User: The target is a Hedgehog/Intein (Hint) domain-containing protein from Roseovarius indicus, possibly just one domain of it.

Target sequence: MKLLFVPKSRRAPMTLARTGDSLTIDGEAFDFSGLPDGGTLPREAIDCARIAGDVSRDAAGVLTVPLYLPHGPGAPRHTRFPDPMTLTEDGPVALPPYDTEPNRGA

Starting minibinder sequence: QEVDIDEIDFREFLELLREYSERLEHSGYEEAREVIEILLAAAEARESDPEEGERWFRRQRRLLRGAIKYLERILREIEEEERQ

Structure prediction before any mutation:
Amino acid sequence: MKLLFVPKSRRAPMTLARTGDSLTIDGEAFDFSGLPDGGTLPREAIDCARIAGDVSRDAAGVLTVPLYLPHGPGAPRHTRFPDPMTLTEDGPVALPPYDTEPNRGA
Amino acid sequence: QEVDIDEIDFREFLELLREYSERLEHSGYEEAREVIEILLAAAEARESDPEEGERWFRRQRRLLRGAIKYLERILREIEEEERQ
Repeated sequence: MKLLFVPKSRRAPMTLARTGDSLTIDGEAFDFSGLPDGGTLPREAIDCARIAGDVSRDAAGVLTVPLYLPHGPGAPRHTRFPDPMTLTEDGPVALPPYDTEPNRGA
Repeated sequence: QEVDIDEIDFREFLELLREYSERLEHSGYEEAREVIEILLAAAEARESDPEEGERWFRRQRRLLRGAIKYLERILREIEEEERQ
């Protein structure tokens, strides 16, 4: 599964977890296992505000899911200009940080 | 005209998909036809195991609700075109 990110300011932080061909987005599961190789679900058919574009599966069976990546006013560069992520394992997805964490040992 | 998929079971949902597939087959709405084909294939794969079909249907409810709303919008457009 491959994630593409469209950065978006002024949106709440997102939680994301993967289980196979399913993504749990903000605690709601969206299962794309029925999408065939070469198939596309248009964004309009997916009632999820976090989905930024059509969800597709290529001929090799790899899903691509475009997501808005929310960020705050102090977001680091890699959150404001996010690279695609390739997910190889199930579980929580470590997203780029929403904002610059306070560097606070004390 | 909106079907509340929270009020139907898996077998009723499969029947709904088959009805929508027939109505969309005679249209030029290629993206909607692809959506219904995707949903129907996933549901039909589970037809022989209705208990698994029901578990899948309940787990998938959020995605399915959005897809059905999209398809119903397209079907309304088809009905409007037929009346003109």

Reply: All structures and mutation effects here are inferred from computation rather than measured.

User: The first design is Glu31Phe + Tyr70Asp. The binder's Glu31, in helix 2, lies near the target's similarly charged Asp54, while Tyr70, in helix 3, rests against target Glu44 and Ala45. What's the predicted verdict?

Reply: Strongly unfavourable, and the starting binder remains the incumbent. The variant cannot be placed reliably on the target. Swapping an aromatic ring for an acid beside target Glu44 could be costly, but the two mutations' effects can't be separated.

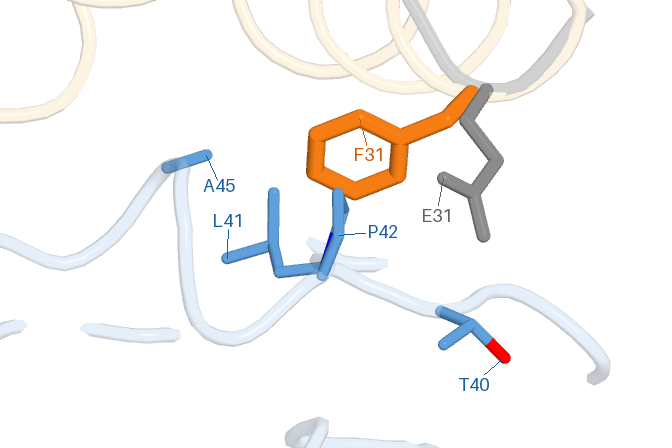
Glu31Phe in the variant laid onto the earlier pose, near target Thr40, Leu41, Pro42 and Ala45, with the old side chain gray, the new one orange and target residues blue. Each close-up shows one of several predicted models, with close polar atoms joined by dashes; the text follows the consensus of the predictions, so the two can differ.

User: Ala42, in the binder's helix 2, grazes target Gly34, and Leu63, in helix 3, nestles against target Phe30, Phe32 and Ile46. Up, down, or flat: predicted binding after Ala42Glu + Leu63Phe?

Reply: Down, so the incumbent stays. Glu42 leans on target Gly34, and Phe63 meets target Phe32 and Leu41 but misses Phe30 and Ile46. The binder's Ile38 loses target Leu35, and its Gln60 loses a hydrogen bond to the backbone of target Asp31. The bulky ring may fit poorly, though this pair alone can't show that.

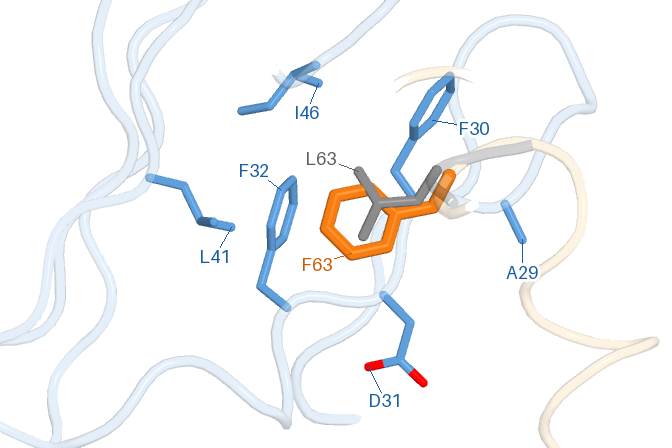
Leu63Phe with target Phe30, Phe32, Leu41 and Ile46.

User: The binder's Val35, in helix 2, sits against target Leu41 and Pro42. Identify the predicted impact of Val35Ile on binding strength.

Reply: It decreases sharply, and the mutation is dropped. No dependable bound arrangement emerges. Isoleucine is only one carbon larger, which suggests there is very little spare room here.

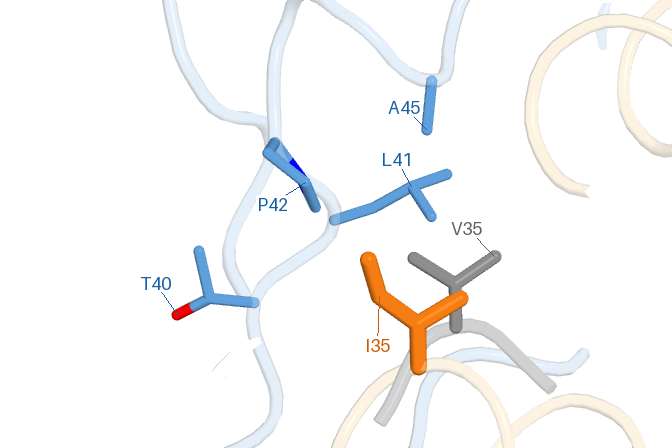
Val35Ile with target Thr40, Leu41, Pro42 and Ala45.

User: If Ala42Glu were adopted alone, at that light contact with target Gly34, would it be worth keeping?

Reply: Yes, predicted binding improves, and this becomes the incumbent. Glu42 lies more fully against target Gly34, although the binder's Ile38 loses target Leu35. The longer side chain probably covers loop surface that alanine hardly reaches. This also points to Leu63Phe as the liability in the earlier pair.

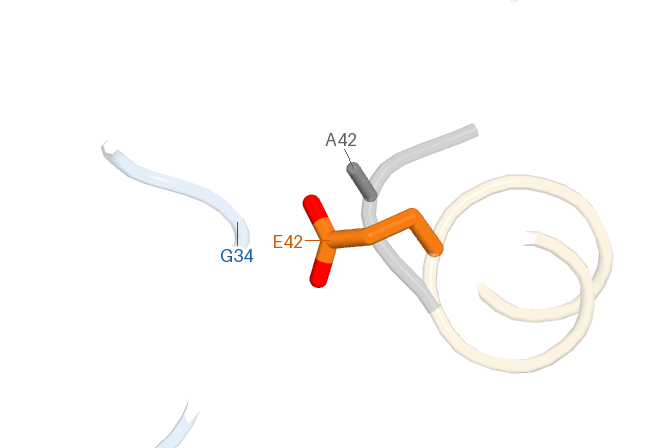
Ala42Glu beside target Gly34.

User: In the binder's helix 3, Gly66 brushes target Ala45 and Asp47, and Lys69 forms a salt bridge with that Asp47. True or false: Gly66Val + Lys69Leu would boost predicted affinity.

Reply: False; predicted affinity falls steeply, and neither is kept. The binding position becomes uncertain. Valine may crowd a close approach, and leucine cannot form the salt bridge, so either could contribute.

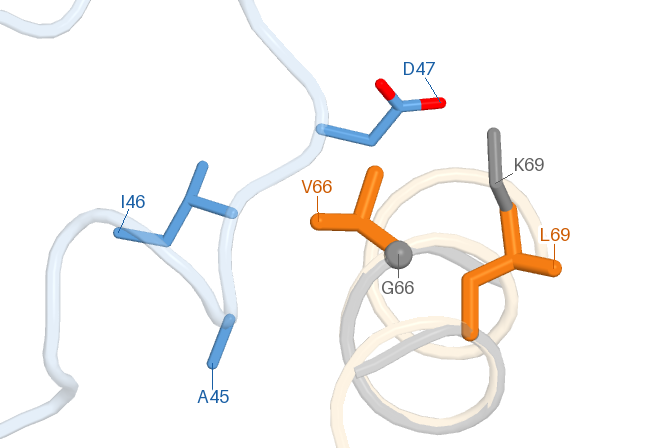
Gly66Val + Lys69Leu in the variant laid onto the earlier pose, with target Ala45, Ile46 and Asp47.

User: The binder's Gln60, in helix 3, lies against target Asp31 and hydrogen-bonds to it. What's the verdict on Gln60Met?

Reply: Unfavourable, with weaker predicted binding, so glutamine stays. Met60 still touches target Asp31, but the hydrogen bond is gone. Methionine has similar reach without the amide, so the polar group seems to matter.

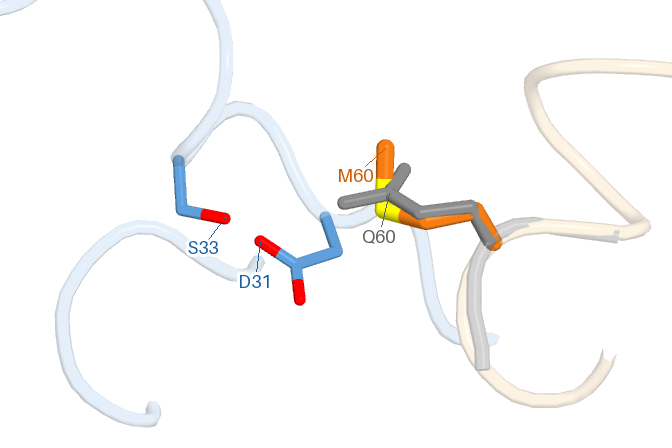
Gln60Met with target Asp31 and Ser33.

User: Arg62, in the binder's helix 3, lies along target Glu28 and Phe30, forms salt bridges with target Glu28 and Asp47, and hydrogen-bonds to the latter's backbone. Up, down, or flat after Arg62Glu?

Reply: Far down in the prediction, and it is discarded. Glu62 only skims target Glu28 and Ala29, and the binder's Leu63 gaining target Leu41 doesn't compensate. A negative charge facing this acidic patch is probably repelled.

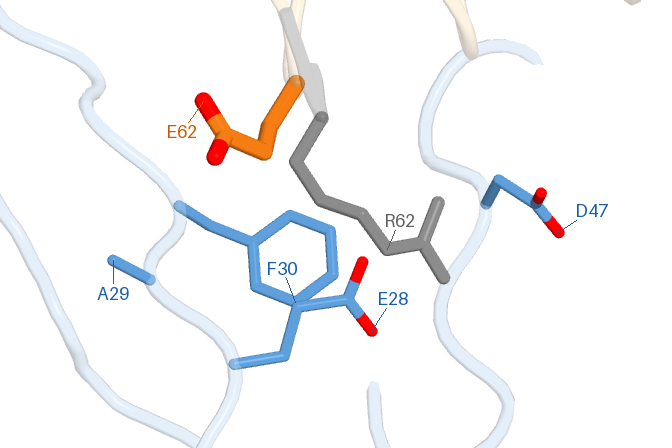
Arg62Glu with target Glu28, Ala29, Phe30 and Asp47.

User: Identify the impact of Lys69Met, at the binder's salt bridge from position 69 to target Asp47.

Reply: Predicted binding strength is essentially unaffected, and the incumbent keeps lysine. Met69 makes only glancing contact with target Asp47, so that salt bridge appears dispensable. Suspicion in the earlier pair shifts toward Gly66Val, though leucine need not behave like methionine.

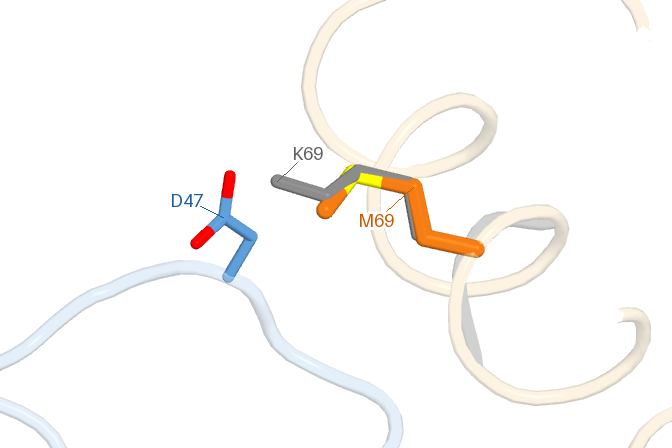
Lys69Met beside target Asp47.

User: The binder's Asp9, in a loop, and Phe13, in helix 1, have no lasting contact with the target. Would Asp9Asn + Phe13Leu be worth keeping?

Reply: Yes, predicted binding improves, and both join Ala42Glu in the incumbent. Neither new residue engages the target, so the contacts don't explain the gain. An effect on the binder's own fold or charge is possible, and neither mutation can be credited separately.

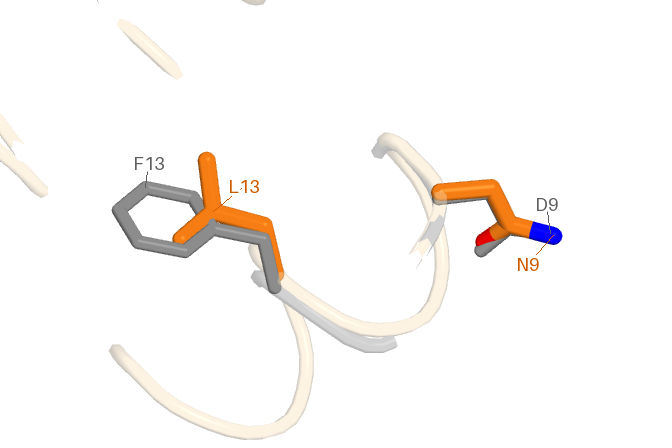
Asp9Asn + Phe13Leu, with no target residue near enough to draw.

User: The binder's Ile38, in helix 2, rests on target Pro36. True or false: Ile38Thr would raise predicted affinity.

Reply: False; predicted affinity goes down, so isoleucine stays. Thr38 just brushes target Gly34, Leu35 and Pro36. Being smaller and more polar, it likely covers this nonpolar loop less well.

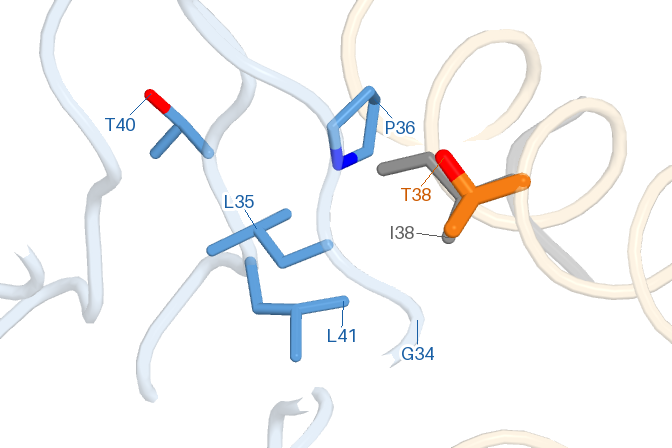
Ile38Thr with target Gly34, Leu35, Pro36, Thr40 and Leu41.

User: Glu34, in the binder's helix 2, hydrogen-bonds to the backbone of target Thr40. What's the verdict on Glu34Gly?

Reply: Neutral. Predicted binding is about the same, and the incumbent stands. Gly34 in the binder has no persistent contact with the target, so the hydrogen bond apparently adds little, perhaps because water can serve as well.

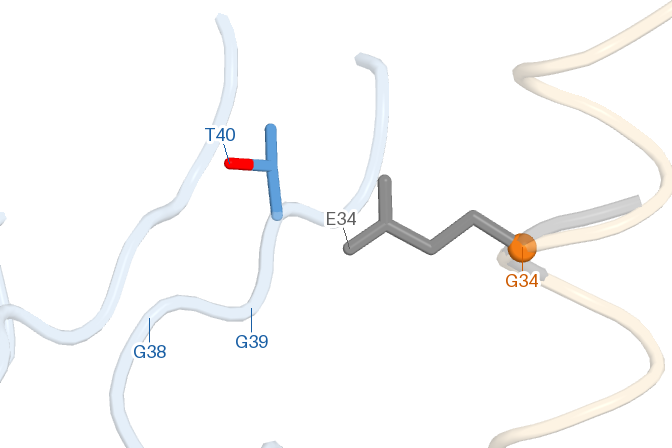
Glu34Gly with target Gly38, Gly39 and Thr40.

User: In the incumbent, Gln60 touches target Asp31 and hydrogen-bonds to both its side chain and backbone. Up, down, or flat after Gln60Asn?

Reply: Predicted binding is down, and glutamine stays. Asn60 hardly reaches target Asp31. The binder's Arg62 gains packing against target Asp47, while its Leu63 loses target Phe32. Taken with the methionine result, this suggests the position needs both the amide and glutamine's length.

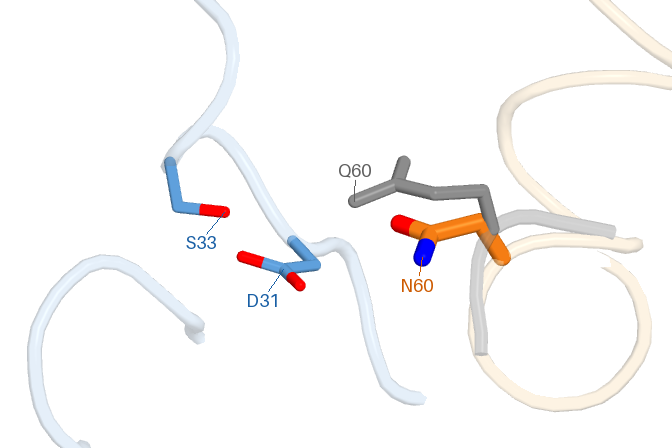
Gln60Asn with target Asp31 and Ser33.

User: The binder's Arg62 bridges target Glu28 and Asp47 and touches Phe30, while its Tyr70 covers target Pro42, Glu44 and Ala45. Identify the impact of Arg62Met + Tyr70Leu.

Reply: Predicted binding strength decreases greatly, and neither is carried forward. There is no trustworthy pose to inspect. The pair removes a positive charge and a broad aromatic surface together, so the loss can't be assigned to either.

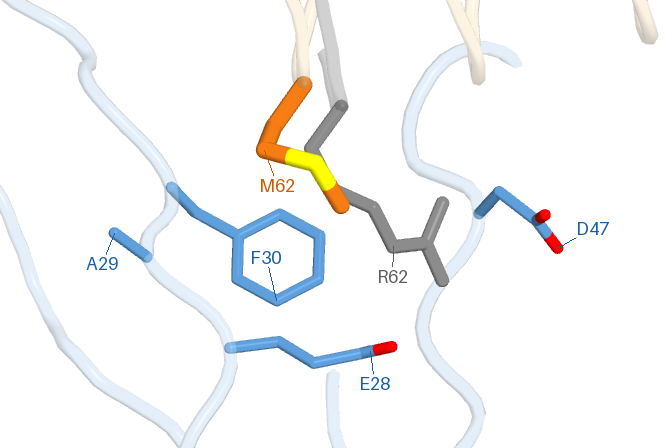
Arg62Met with target Glu28, Ala29, Phe30 and Asp47.

User: The binder's Leu63 now touches target Phe32 and Ile46. If Leu63Phe were adopted on its own, would it be worth keeping?

Reply: No, predicted binding declines sharply. Phe63 trades those partners for target Leu41. The binder's Gln60 also loses its bond to the backbone of target Asp31, and its Arg62 no longer rests against target Glu28. The rigid ring seems too large for this hydrophobic hollow and likely displaces its neighbours.

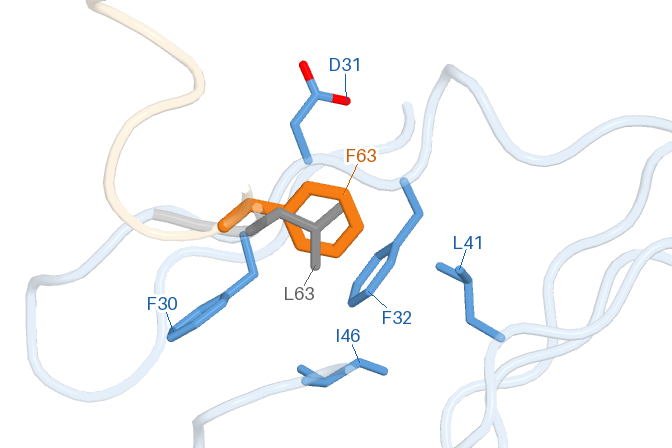
Leu63Phe with target Phe30, Phe32, Leu41 and Ile46.

User: The binder's Arg62 still lies against target Glu28 and Phe30, with salt bridges to Glu28 and Asp47 and a bond to the Asp47 backbone. True or false: Arg62Pro would boost predicted affinity.

Reply: True, predicted affinity goes up, and this is the new incumbent. Pro62 fits against the target strand at Glu28, Ala29 and Phe30. Arginine's polar links vanish, but the binder's Arg59 now forms a salt bridge with target Asp31, its Arg65 forms one with target Glu28, and its Leu63 gains target Leu41. Proline usually strains a helix, but here its compact, uncharged ring may let helix 3 settle so that neighbouring arginines serve the acids.

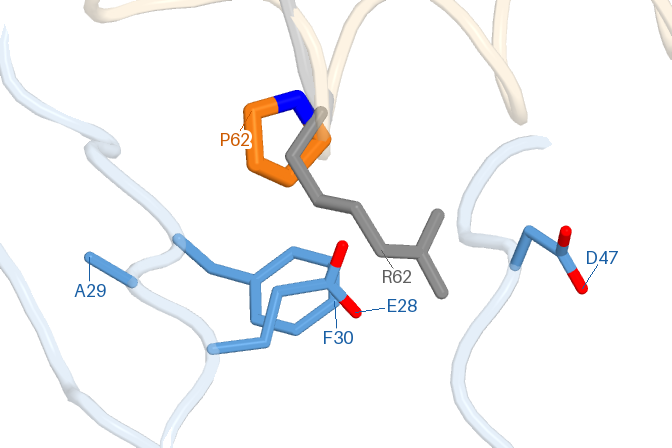
Arg62Pro with target Glu28, Ala29, Phe30 and Asp47.

User: Ser21, in the binder's helix 1, makes no regular contact with the target. What's the verdict on Ser21Arg?

Reply: Neutral, with predicted binding about level, so serine stays. Arg21 doesn't engage the target either, and its charge presumably lies too far away to help.

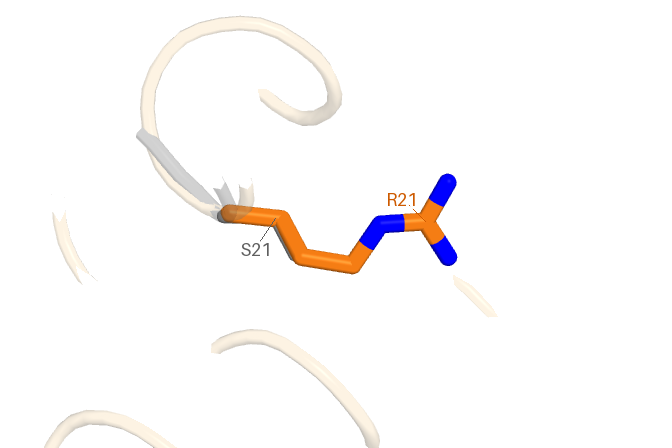
Ser21Arg, with no target residue close enough to show.

User: The binder's Tyr70 lies across target Pro42, Glu44 and Ala45. Up, down, or flat after Tyr70His?

Reply: Down in the prediction, so tyrosine stays. His70 keeps target Glu44 and Ala45 but loses Pro42. The binder's Glu31 also ends up farther from target Asp54, without a net benefit. The smaller, more polar ring probably covers this patch less well.

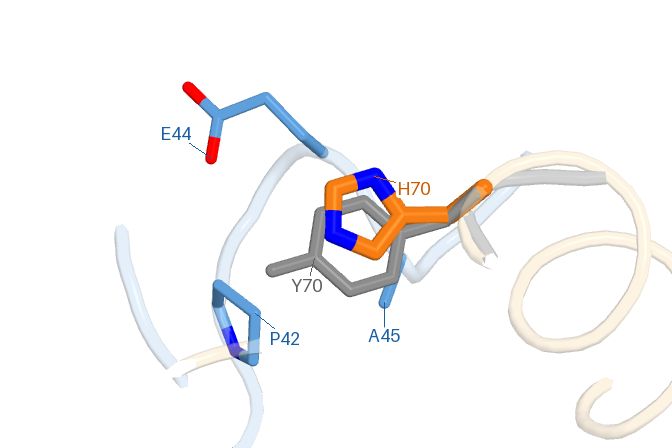
Tyr70His with target Pro42, Glu44 and Ala45.

User: The incumbent's Pro62 sits against target Glu28, Ala29 and Phe30. Identify the impact of Pro62Lys.

Reply: Predicted binding strength decreases, and proline stays. Lys62 touches target Glu28 and Phe30 and forms salt bridges with Glu28 and Asp47, much as arginine does. However, contact with target Ala29 goes, as does the bridge from the binder's Arg65 to target Glu28. A long cation here may compete with Arg65 and spoil the close fit.

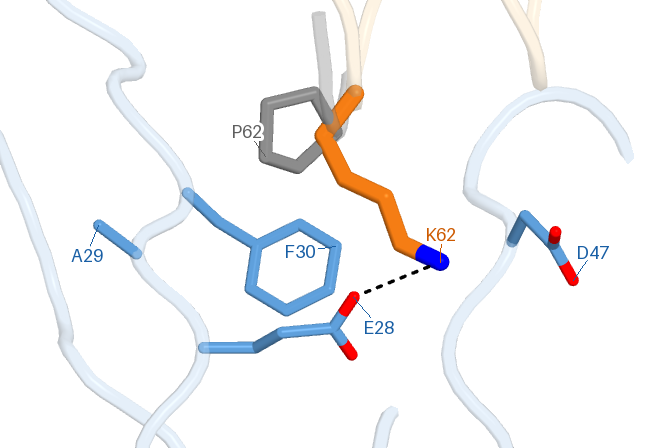
Pro62Lys with target Glu28, Ala29, Phe30 and Asp47.

User: The binder's Gly66 lightly touches target Glu44, Ala45 and Asp47. Would Gly66Ala be worth keeping?

Reply: No, predicted binding declines steeply, and glycine stays. The complex no longer has a well-defined arrangement. Helix 3 probably passes so near the target that even a methyl group is too much, which would also fit the result for the pair containing Gly66Val.

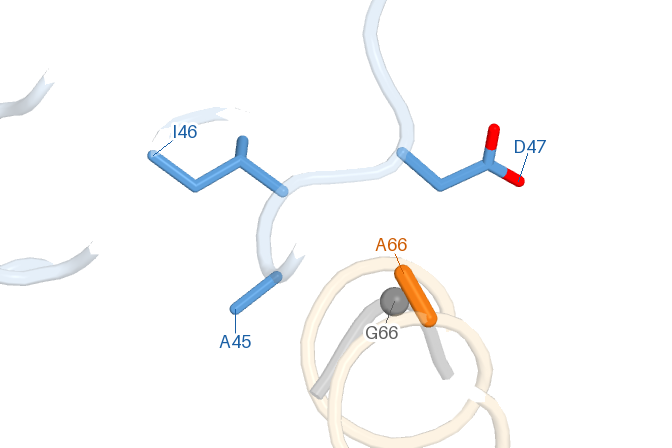
Gly66Ala with target Ala45, Ile46 and Asp47.

User: Which design is best overall, and what does this target want?

Reply: The best carries Asp9Asn + Phe13Leu + Ala42Glu + Arg62Pro. It is predicted to bind far better than the starting binder, and its interface is modelled with confidence.

Final sequence: QEVDIDEINFRELLELLREYSERLEHSGYEEAREVIEILLAEAEARESDPEEGERWFRRQRPLLRGAIKYLERILREIEEEERQ

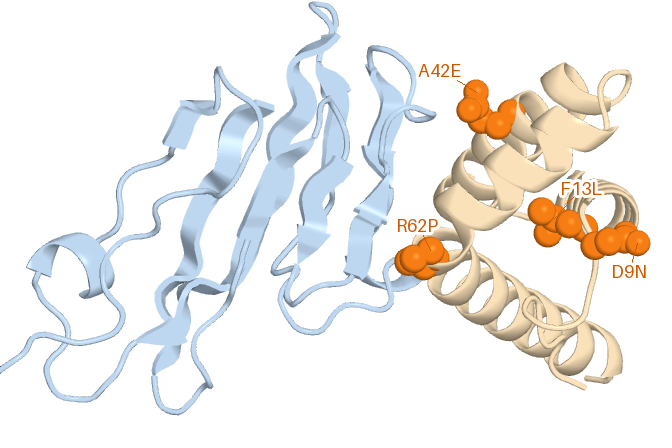
The whole final complex, with the target pale blue, the binder pale orange and side chains that differ from the start as orange spheres.

The predictions favor a close fit along the binder's helices 2 and 3. In helix 3, they favor Gln60 for an amide long enough to bond with target Asp31, and Leu63 for a medium-sized hydrophobic group against target Phe32, Leu41 and Ile46. Compact Pro62 suits the target strand, with the binder's Arg59 and Arg65 pairing with target Asp31 and Glu28. Position 66 does best as glycine, beside a backbone hydrogen bond from binder Ala67 to target Ala45, and Tyr70 supplies a broad ring over target Pro42, Glu44 and Ala45.

In helix 2, they favor Val35 against target Pro42, hydrophobic Ile38 against target Pro36, and Glu42 reaching target Gly34. The polar contacts of binder Glu34 and Lys69 appear optional, while Asn9 and Leu13 help as a pair for reasons the interface doesn't reveal.

The predictions argue against extra bulk at binder positions 35, 63 and 66, an acid at 62, a shorter or nonpolar side chain at 60, and smaller, more polar residues at 38 and 70.